The target was the Burkholderiaceae protein required for attachment to host cells: MVEVTWLVVADGGRARVFRMPGLTLDLQEVEVLVNDEYTGTVLTEKDREKFAKRVATYLDEGRLHQLYNRLRLAMESKFLGMVRSNLSEEARRMIFEQISEDLLPLSTQEIQARLRK

The starting design was a 94-residue helical minibinder: SISEAERLVRFVEFLYHHPLRRRKRVERKARERGGSLSPEQRAALDKLDRESAERALRIAEEFLRRNPDLPDSEEKRRLLKVLEKLKRAIEETR

The predicted pose of the binder on its target:
Amino acid sequence: MVEVTWLVVADGGRARVFRMPGLTLDLQEVEVLVNDEYTGTVLTEKDREKFAKRVATYLDEGRLHQLYNRLRLAMESKFLGMVRSNLSEEARRMIFEQISEDLLPLSTQEIQARLRK
Amino acid sequence: SISEAERLVRFVEFLYHHPLRRRKRVERKARERGGSLSPEQRAALDKLDRESAERALRIAEEFLRRNPDLPDSEEKRRLLKVLEKLKRAIEETR
């Protein structure tokens, strides 16, 4: 079976989605999701919850199309919980690793180094 | 299970369609609030859409480059079709 991993690095404002097309750790950034709610004001907790649901919907759609079979999530624990609670059971079963840390400040190369085994 | 070619075609099609659905959703929300997107919001969305299309195009072109003898198939036809759509989308988001 070919393993295809998606990695999501996110906070309440944006999510970077990467594809790892096999067993290599070569990350391909494939999408950036951005929270819709902004007119120059601070995002509310409700705005963050809505965004978490958007991220979960994106991941559920990817699973339905069989675009990945393993999922790695990297985001601080509160937002991680929001995303996870909105995922389908099928997508949740694809999660093989959770990193409860905001990795958005890192470059793609730095993220790859963190995930190297 | 699906083939590597079918998975790639699905992936490129997914990347093509997601920005279109995002734009429709964002525009709908603005109308529900009685307005429209500001010039700044439109520019940001255009940039995101262009970047997404450019990534999808690179993925599709790399696959074709690595598989020059890909047989004529429904997957190949779909890939070439979405590749044309991606090129058009990039041009239209100037």

The site combined strands, a helix and neighboring loops of the target. Target Val4, Trp6, Val30, Tyr58 and Leu67 offered nonpolar surface, while Glu31, Asp36, Glu37 and Glu61 supplied negative charge. The binder's first helix lay across the site, with Phe11, Phe14 and Leu15 on the nonpolar part and a run of basic residues facing the acids. Its second helix met the target strand around Val30 and Glu31.

All structures and changes in binding described here came from computation, not experiment. Each design was built from, and compared with, the best one so far, called the reference.

## Design 1: Ile2Leu

With Ile2Leu, the binder was predicted to bind worse than the starting design, which remained the reference. Either side chain in this N-terminal loop position rested against target Gln66. However, binder Phe14 lost contact with target His65, and binder Leu15 with target Val30, suggesting that the altered branching shifted how the first helix sat.

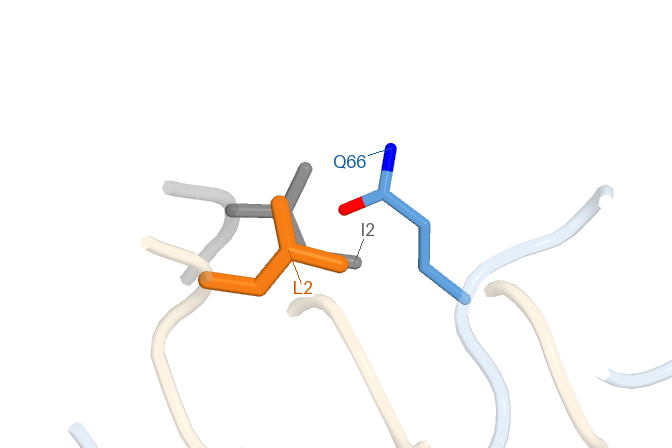
Binder Ile2Leu beside target Gln66, with the old side chain in gray, the new one in orange and the target residue in blue. These views use one predicted model apiece and draw its polar contacts as dashes; the discussion ignores those that don't recur across predictions.

## Design 2: Leu83Arg

Leu83Arg was computed to be strongly favorable and became the reference. Neither residue at this third-helix position made steady contact with the target, although binder His18 gained packing against target Leu33. An indirect effect on the helical bundle was possible, but the contacts did not account for so large a gain.

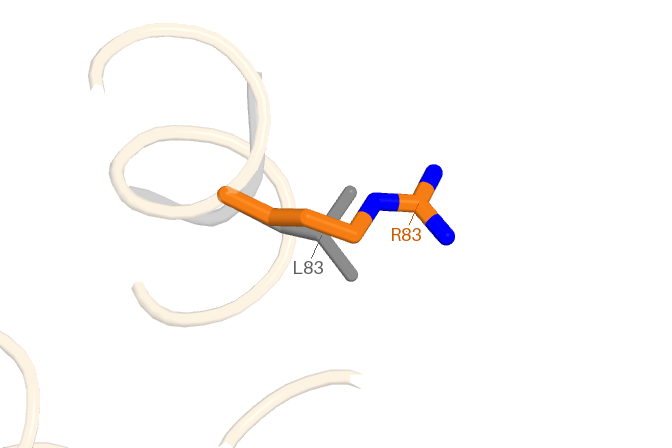
Binder Leu83Arg, with no target residue near enough to be drawn.

## Design 3: Leu15Pro

The predicted effect of Leu15Pro was strongly negative, and it was dropped. Leucine had touched target Val30, whereas proline had no steady partner. Binder Arg22 and Arg55 also lost their hydrogen bonds to the backbone of target Val32 and Val30, respectively, though other contacts formed. Proline lacks the amide hydrogen a helix relies on, so it probably distorted the first helix.

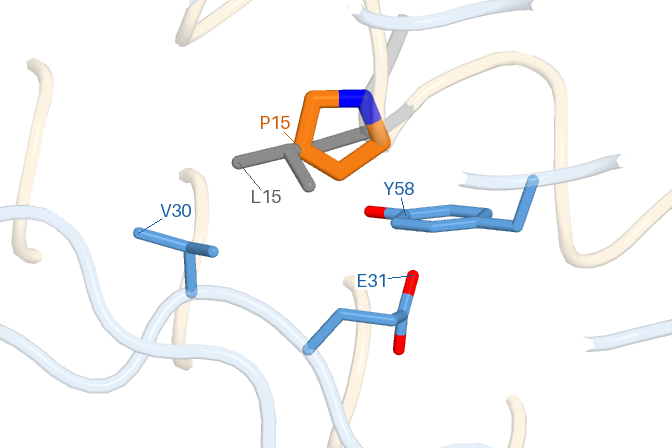
Binder Leu15Pro with target Val30, Glu31 and Tyr58.

## Design 4: Lys29Arg

The Lys29Arg design was predicted to bind much worse, so lysine stayed. On the first helix, Lys29 had formed a salt bridge with target Asp36 while lying near the positively charged target Arg54. Arginine lost the bridge but remained near Arg54. Keeping the charge was apparently not enough, perhaps because the bulkier group fitted poorly beside the acid.

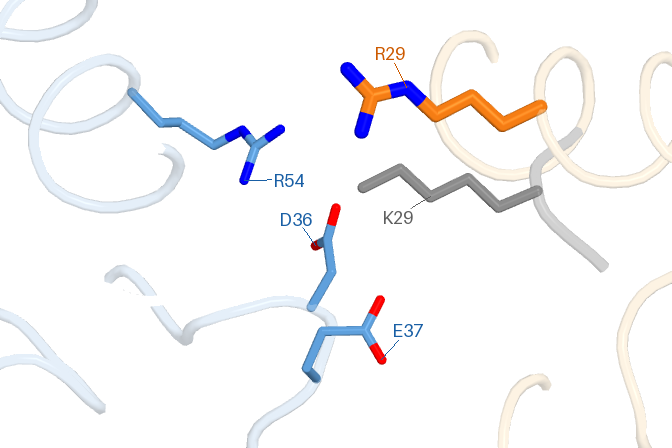
Binder Lys29Arg near target Asp36, Glu37 and Arg54.

## Design 5: Arg66Glu

Arg66Glu had a positive predicted effect and joined Leu83Arg in the reference. This second-helix position had no steady target contact before or after. Reversing its charge may have altered the binder's internal or long-range electrostatics, but the contacts offered no explanation.

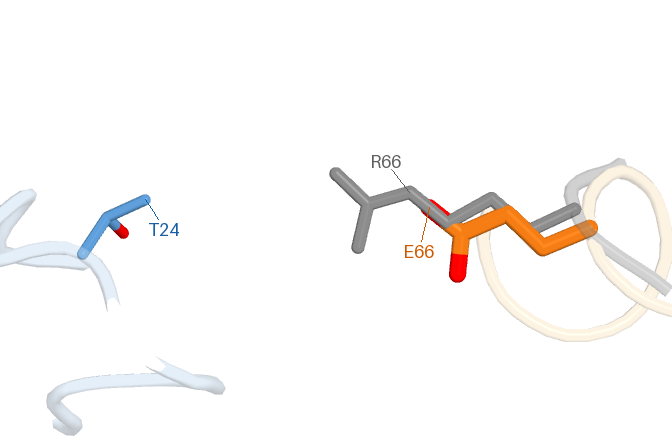
Binder Arg66Glu with target Thr24.

## Design 6: Leu48Met and Arg55Tyr

Together, Leu48Met and Arg55Tyr were computed to be highly unfavorable, and neither was kept. On the second helix, Leu48 had rested on target Val34. Binder Arg55 had lain along target Glu29, Val30 and Glu31, hydrogen-bonding to the Val30 backbone and pairing with the Glu31 charge. The variant could not be placed reliably on the target, and this design alone could not separate the two mutations.

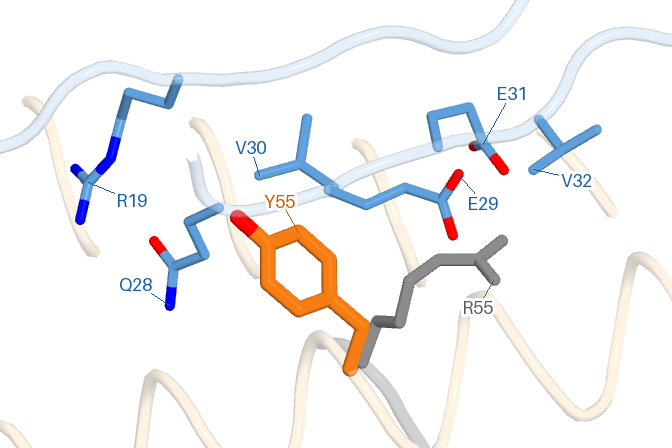
Binder Arg55Tyr, laid onto the earlier design's pose, with target Arg19 and Gln28 through Val32.

## Design 7: Ile2Leu and Ile59Arg

A design carrying Ile2Leu and Ile59Arg was predicted to bind far worse and was set aside. Binder Ile2 had touched target Gln66, and Ile59, on the second helix, had covered target Gln28 and Val30. No dependable complex emerged. Ile2Leu alone had done less harm in an earlier reference, so a charge beside nonpolar Val30 plausibly added to the loss, though Ile59Arg was never isolated.

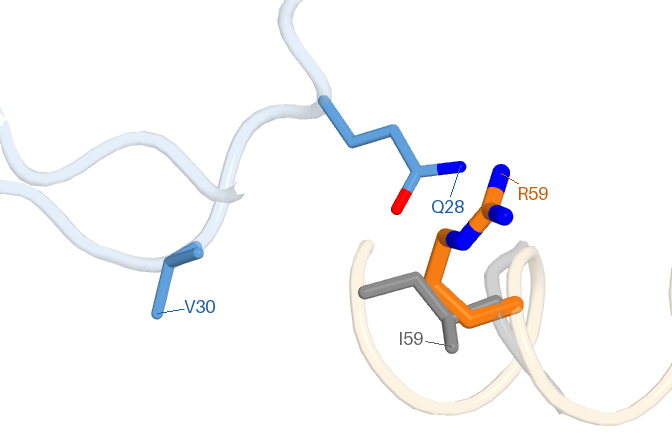
Binder Ile59Arg beside target Gln28 and Val30.

## Design 8: Arg25Trp and Gln41Lys

Combining Arg25Trp with Gln41Lys had a large negative predicted effect, leaving the reference unchanged. First-helix Arg25 had bridged to target Asp36 and leaned against target Arg54 despite their like charges, while second-helix Gln41 had no steady target partner. The variant's placement was uncertain. Tryptophan's inability to form the salt bridge was a plausible cause, but neither mutation was tried alone.

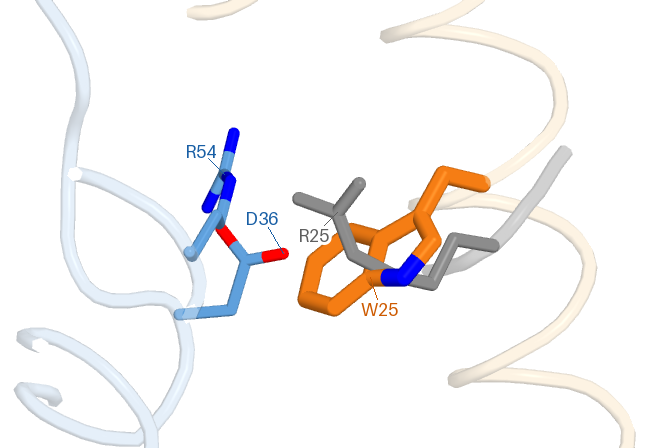
Binder Arg25Trp with target Asp36 and Arg54.

## Design 9: Arg21Asp

Arg21Asp left predicted binding about the same and was not carried forward. The first-helix arginine had formed a salt bridge with target Glu61, whereas aspartate made no lasting contact. Binder Glu62 also lost a hydrogen bond to target Gln28. Since even a charge reversal was tolerated, the Glu61 bridge seemed to contribute little.

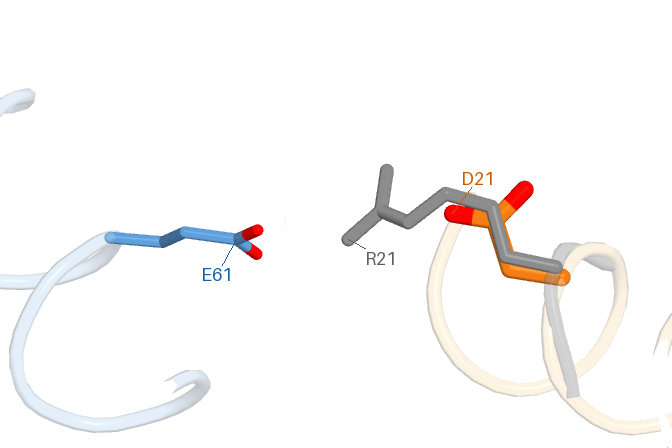
Binder Arg21Asp near target Glu61.

## Design 10: Phe14Gln

Phe14Gln was computed to be very unfavorable and was discarded. From the first helix, the phenylalanine ring had nestled among target Trp6, Tyr58, Glu61, Gly62, His65 and Leu67. With glutamine, no trustworthy binding arrangement was found. A smaller, polar side chain presumably could not replace the broad nonpolar face that filled this pocket.

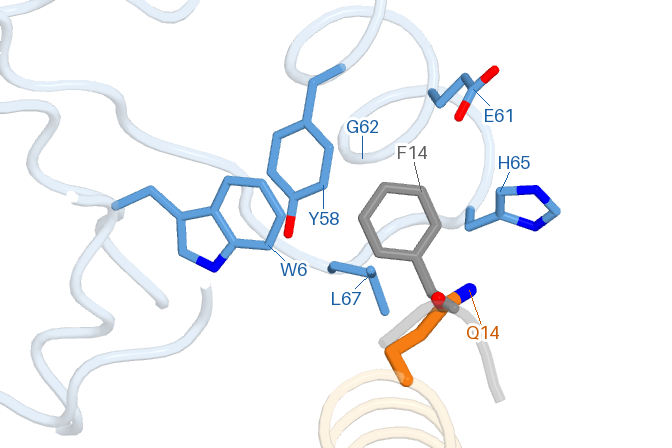
Binder Phe14Gln among target Trp6, Tyr58, Glu61, Gly62, His65 and Leu67.

## Design 11: His18Ile

With His18Ile, the binder was predicted to bind much worse, so histidine was retained. This first-helix residue had hydrogen-bonded to target Glu31 and packed against target Glu31, Leu33 and Tyr58. Isoleucine kept only Tyr58, and binder Leu15 lost target Val30, although binder Arg22 gained a bridge to Glu31. A flat, polar ring seemed better suited to this partly charged spot.

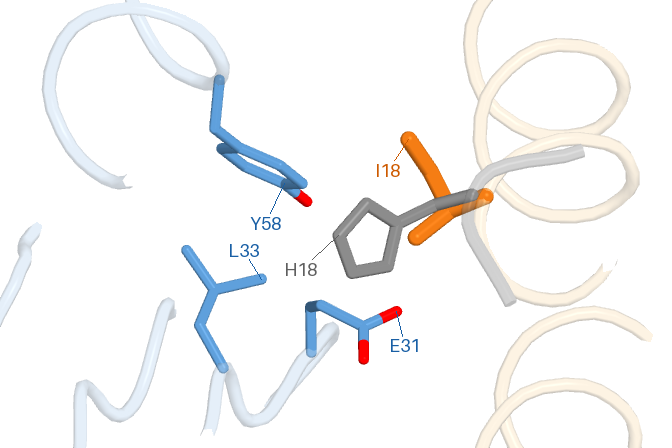
Binder His18Ile with target Glu31, Leu33 and Tyr58.

## Design 12: Arg55Tyr

On its own, Arg55Tyr had a strongly negative predicted effect and was rejected. As in design 6, the binder's position could not be established, so Leu48Met was not needed for that result. Tyrosine carries no positive charge for target Glu31, and its rigid ring probably could not follow the strand as arginine had.

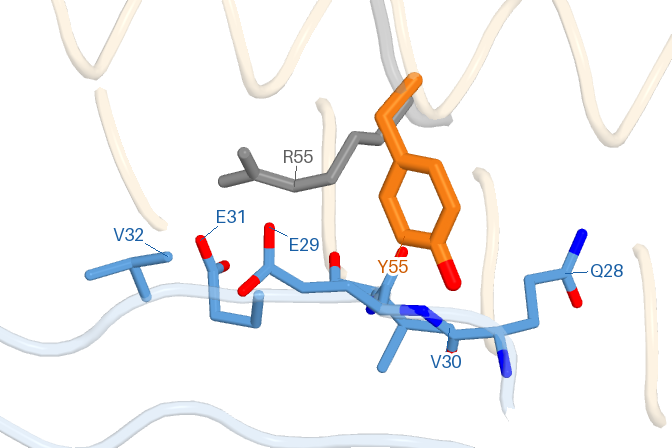
Binder Arg55Tyr, overlaid on the earlier design's pose, with target Gln28 through Val32.

## Design 13: Lys29Tyr

Lys29Tyr was computed to be highly unfavorable, and the reference stood. The modelled complex was too uncertain to show new contacts, but a neutral tyrosine could not reproduce lysine's salt bridge to target Asp36. Together with Lys29Arg, this suggested that the bridge mattered and depended on both charge and shape.

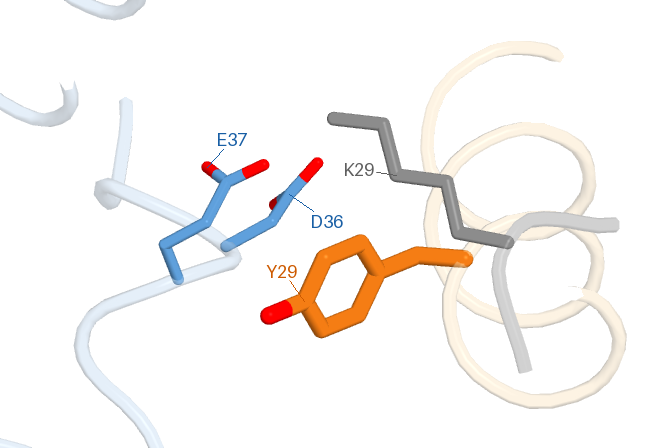
Binder Lys29Tyr near target Asp36 and Glu37.

## Design 14: Arg7Ile

The Arg7Ile design was predicted to bind far worse and was not kept. Early in the first helix, arginine had lain against target Val4 and Leu67 and hydrogen-bonded to the backbone of target Gln66. Isoleucine touched only target Val2, and binder His18 lost target Leu33. The position appeared to need a long side chain ending in a hydrogen-bond donor.

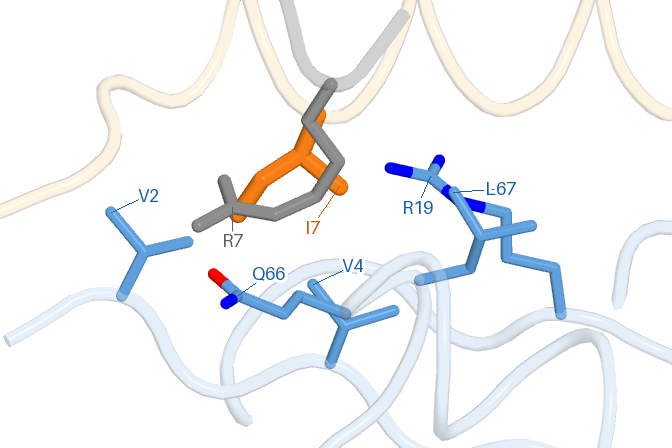
Binder Arg7Ile with target Val2, Val4, Arg19, Gln66 and Leu67.

## Design 15: Arg33Phe

For Arg33Phe, the predicted effect was large and negative, so arginine stayed. Its salt bridge from the first helix to target Glu37 gave way to a glancing contact with target Tyr38. Binder Lys29 also lost target Asp36 and sat near target Lys50 instead of Arg54. Removing one charge thus seemed to unsettle the neighboring pairing with the acidic loop.

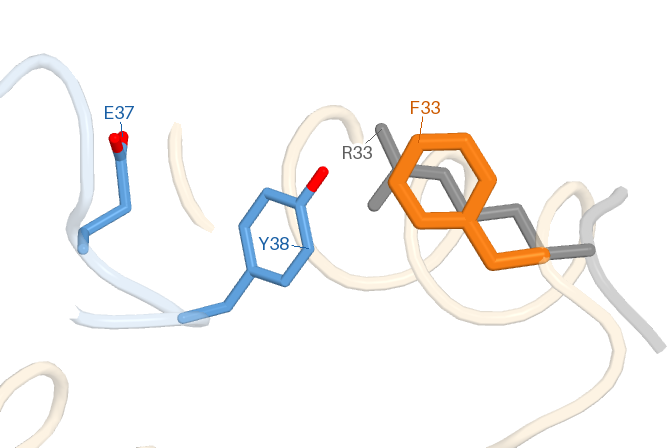
Binder Arg33Phe beside target Glu37 and Tyr38.

## Design 16: Phe11Gln and Ser52Thr

The pair Phe11Gln and Ser52Thr was computed to be unfavorable and was dropped. First-helix Phe11 had contacted target Trp6, Arg19, Val30 and Leu67. Glutamine kept Arg19 and Leu67 and hydrogen-bonded to Trp6, but lost Val30. On the second helix, threonine preserved serine's hydrogen bond to target Glu31, while binder His18 lost target Leu33. Poorer nonpolar coverage may have contributed, though neither mutation was isolated.

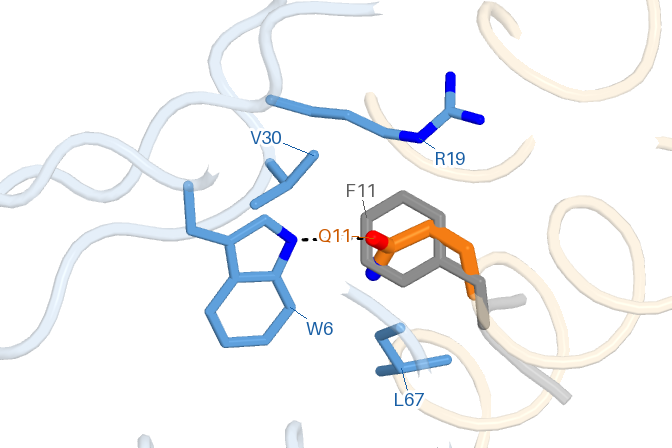
Binder Phe11Gln among target Trp6, Arg19, Val30 and Leu67.

## Design 17: Phe11Leu and Arg21Lys

With Phe11Leu and Arg21Lys, the binder was predicted to bind better, and both entered the reference. Binder Leu11 gave up target Trp6 but kept Arg19, Val30 and Leu67. Binder Lys21 only grazed target Glu61, consistent with that salt bridge being dispensable, and binder Arg22 lost its backbone hydrogen bond to target Val32. Unlike glutamine, leucine preserved nonpolar contact with Val30, but the contacts did not explain the gain, and neither mutation could be credited alone.

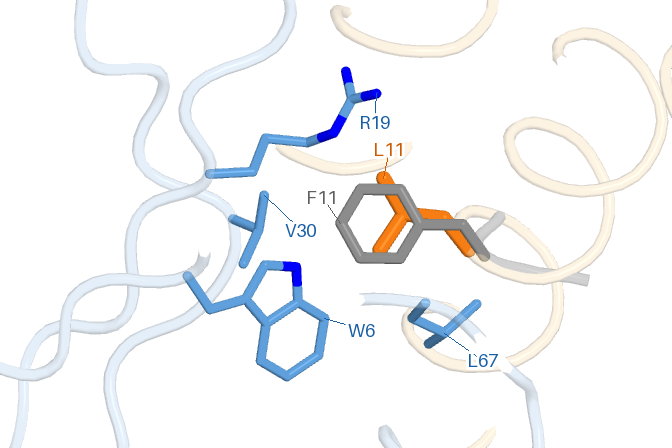
Binder Phe11Leu among target Trp6, Arg19, Val30 and Leu67.

## Design 18: His18Arg and Ser52Ile

His18Arg with Ser52Ile had a strongly negative predicted effect, and neither was adopted. Binder Arg18 formed a salt bridge to target Glu31 and kept target Tyr58, but lost histidine's packing against Glu31 and Leu33. Binder Ile52 could not make serine's hydrogen bond to Glu31, binder Arg55 lost its packing and bridge there, and binder Phe14 lost target Gly62. The new bridge apparently did not repay the disrupted network.

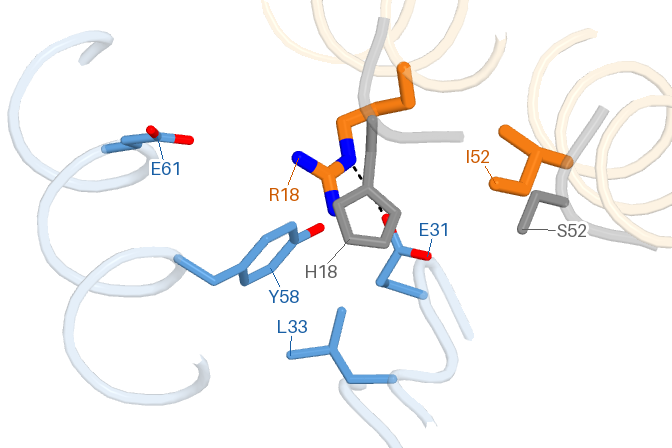
Binder His18Arg and Ser52Ile with target Glu31, Leu33, Tyr58 and Glu61.

## Design 19: Arg55Trp

Arg55Trp was computed to be very unfavorable, and the reference was unchanged. Arginine had stretched along target Glu29 through Val32, forming salt bridges with Glu29 and Glu31. Tryptophan touched only Glu29. Binder Arg22 regained its hydrogen bond to the target Val32 backbone, but binder His18 lost target Leu33. As with tyrosine, a neutral aromatic ring seemed a poor match for this acidic strand.

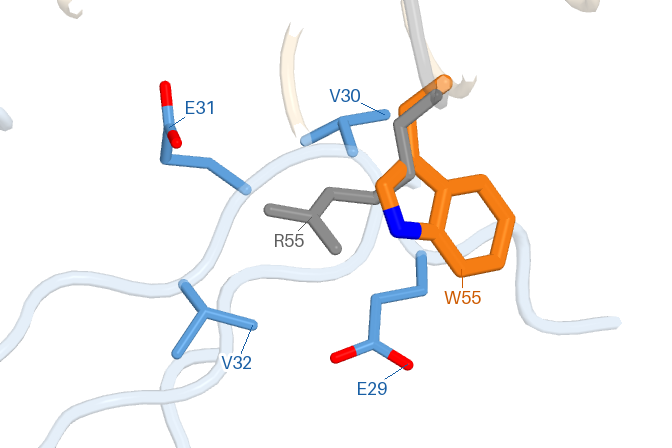
Binder Arg55Trp with target Glu29, Val30, Glu31 and Val32.

## The best design and what the target favored

Design 17 ranked best overall. It carried Phe11Leu, Arg21Lys, Arg66Glu and Leu83Arg, had a confidently modelled interface, and was predicted to bind far better than the start.

Its sequence was: SISEAERLVRLVEFLYHHPLKRRKRVERKARERGGSLSPEQRAALDKLDRESAERALRIAEEFLRENPDLPDSEEKRRLLKVREKLKRAIEETR

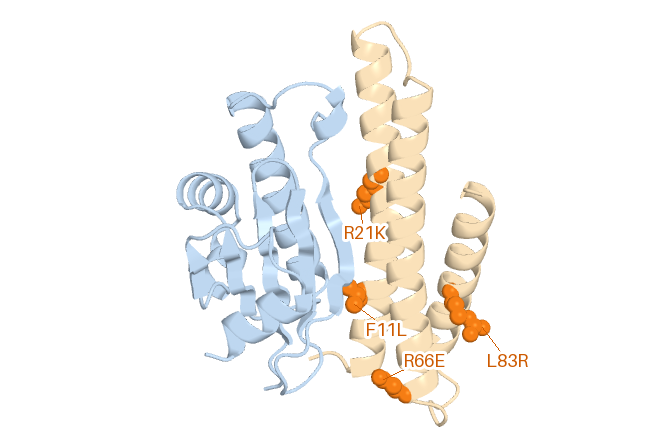
The whole final complex, with the target in pale blue, the binder in pale orange and side chains that differ from the start as orange spheres.

The predictions favored a nonpolar center on the binder: Phe14 in the pocket by target Tyr58 and Leu67, with Leu11, Leu15 and Ile59 around target Val30. Position 11 accommodated leucine or phenylalanine. Designs that put polar residues into this center, or proline into its helix, fared worse.

Around that center, they favored particular polar side chains. Binder Arg7 reached the target Gln66 backbone, and binder His18, Ser52 and Arg55 surrounded target Glu31. Binder Arg25, Lys29 and Arg33 met target Asp36 and Glu37. Aromatic replacements for the basic residues facing these acids, isoleucine at 7 or 18, and even arginine at 29 were disfavored, although the evidence for positions 11, 25, 52 and 59 came only from paired mutations.

Binder position 21 was tolerant, and its bridge to target Glu61 appeared optional. Away from the interface, the predictions preferred glutamate at binder position 66 and arginine at 83, for reasons the contacts left open. Above all, they favored keeping the nonpolar center covered and the target's Glu31, Asp36 and Glu37 paired with side chains of suitable charge and shape.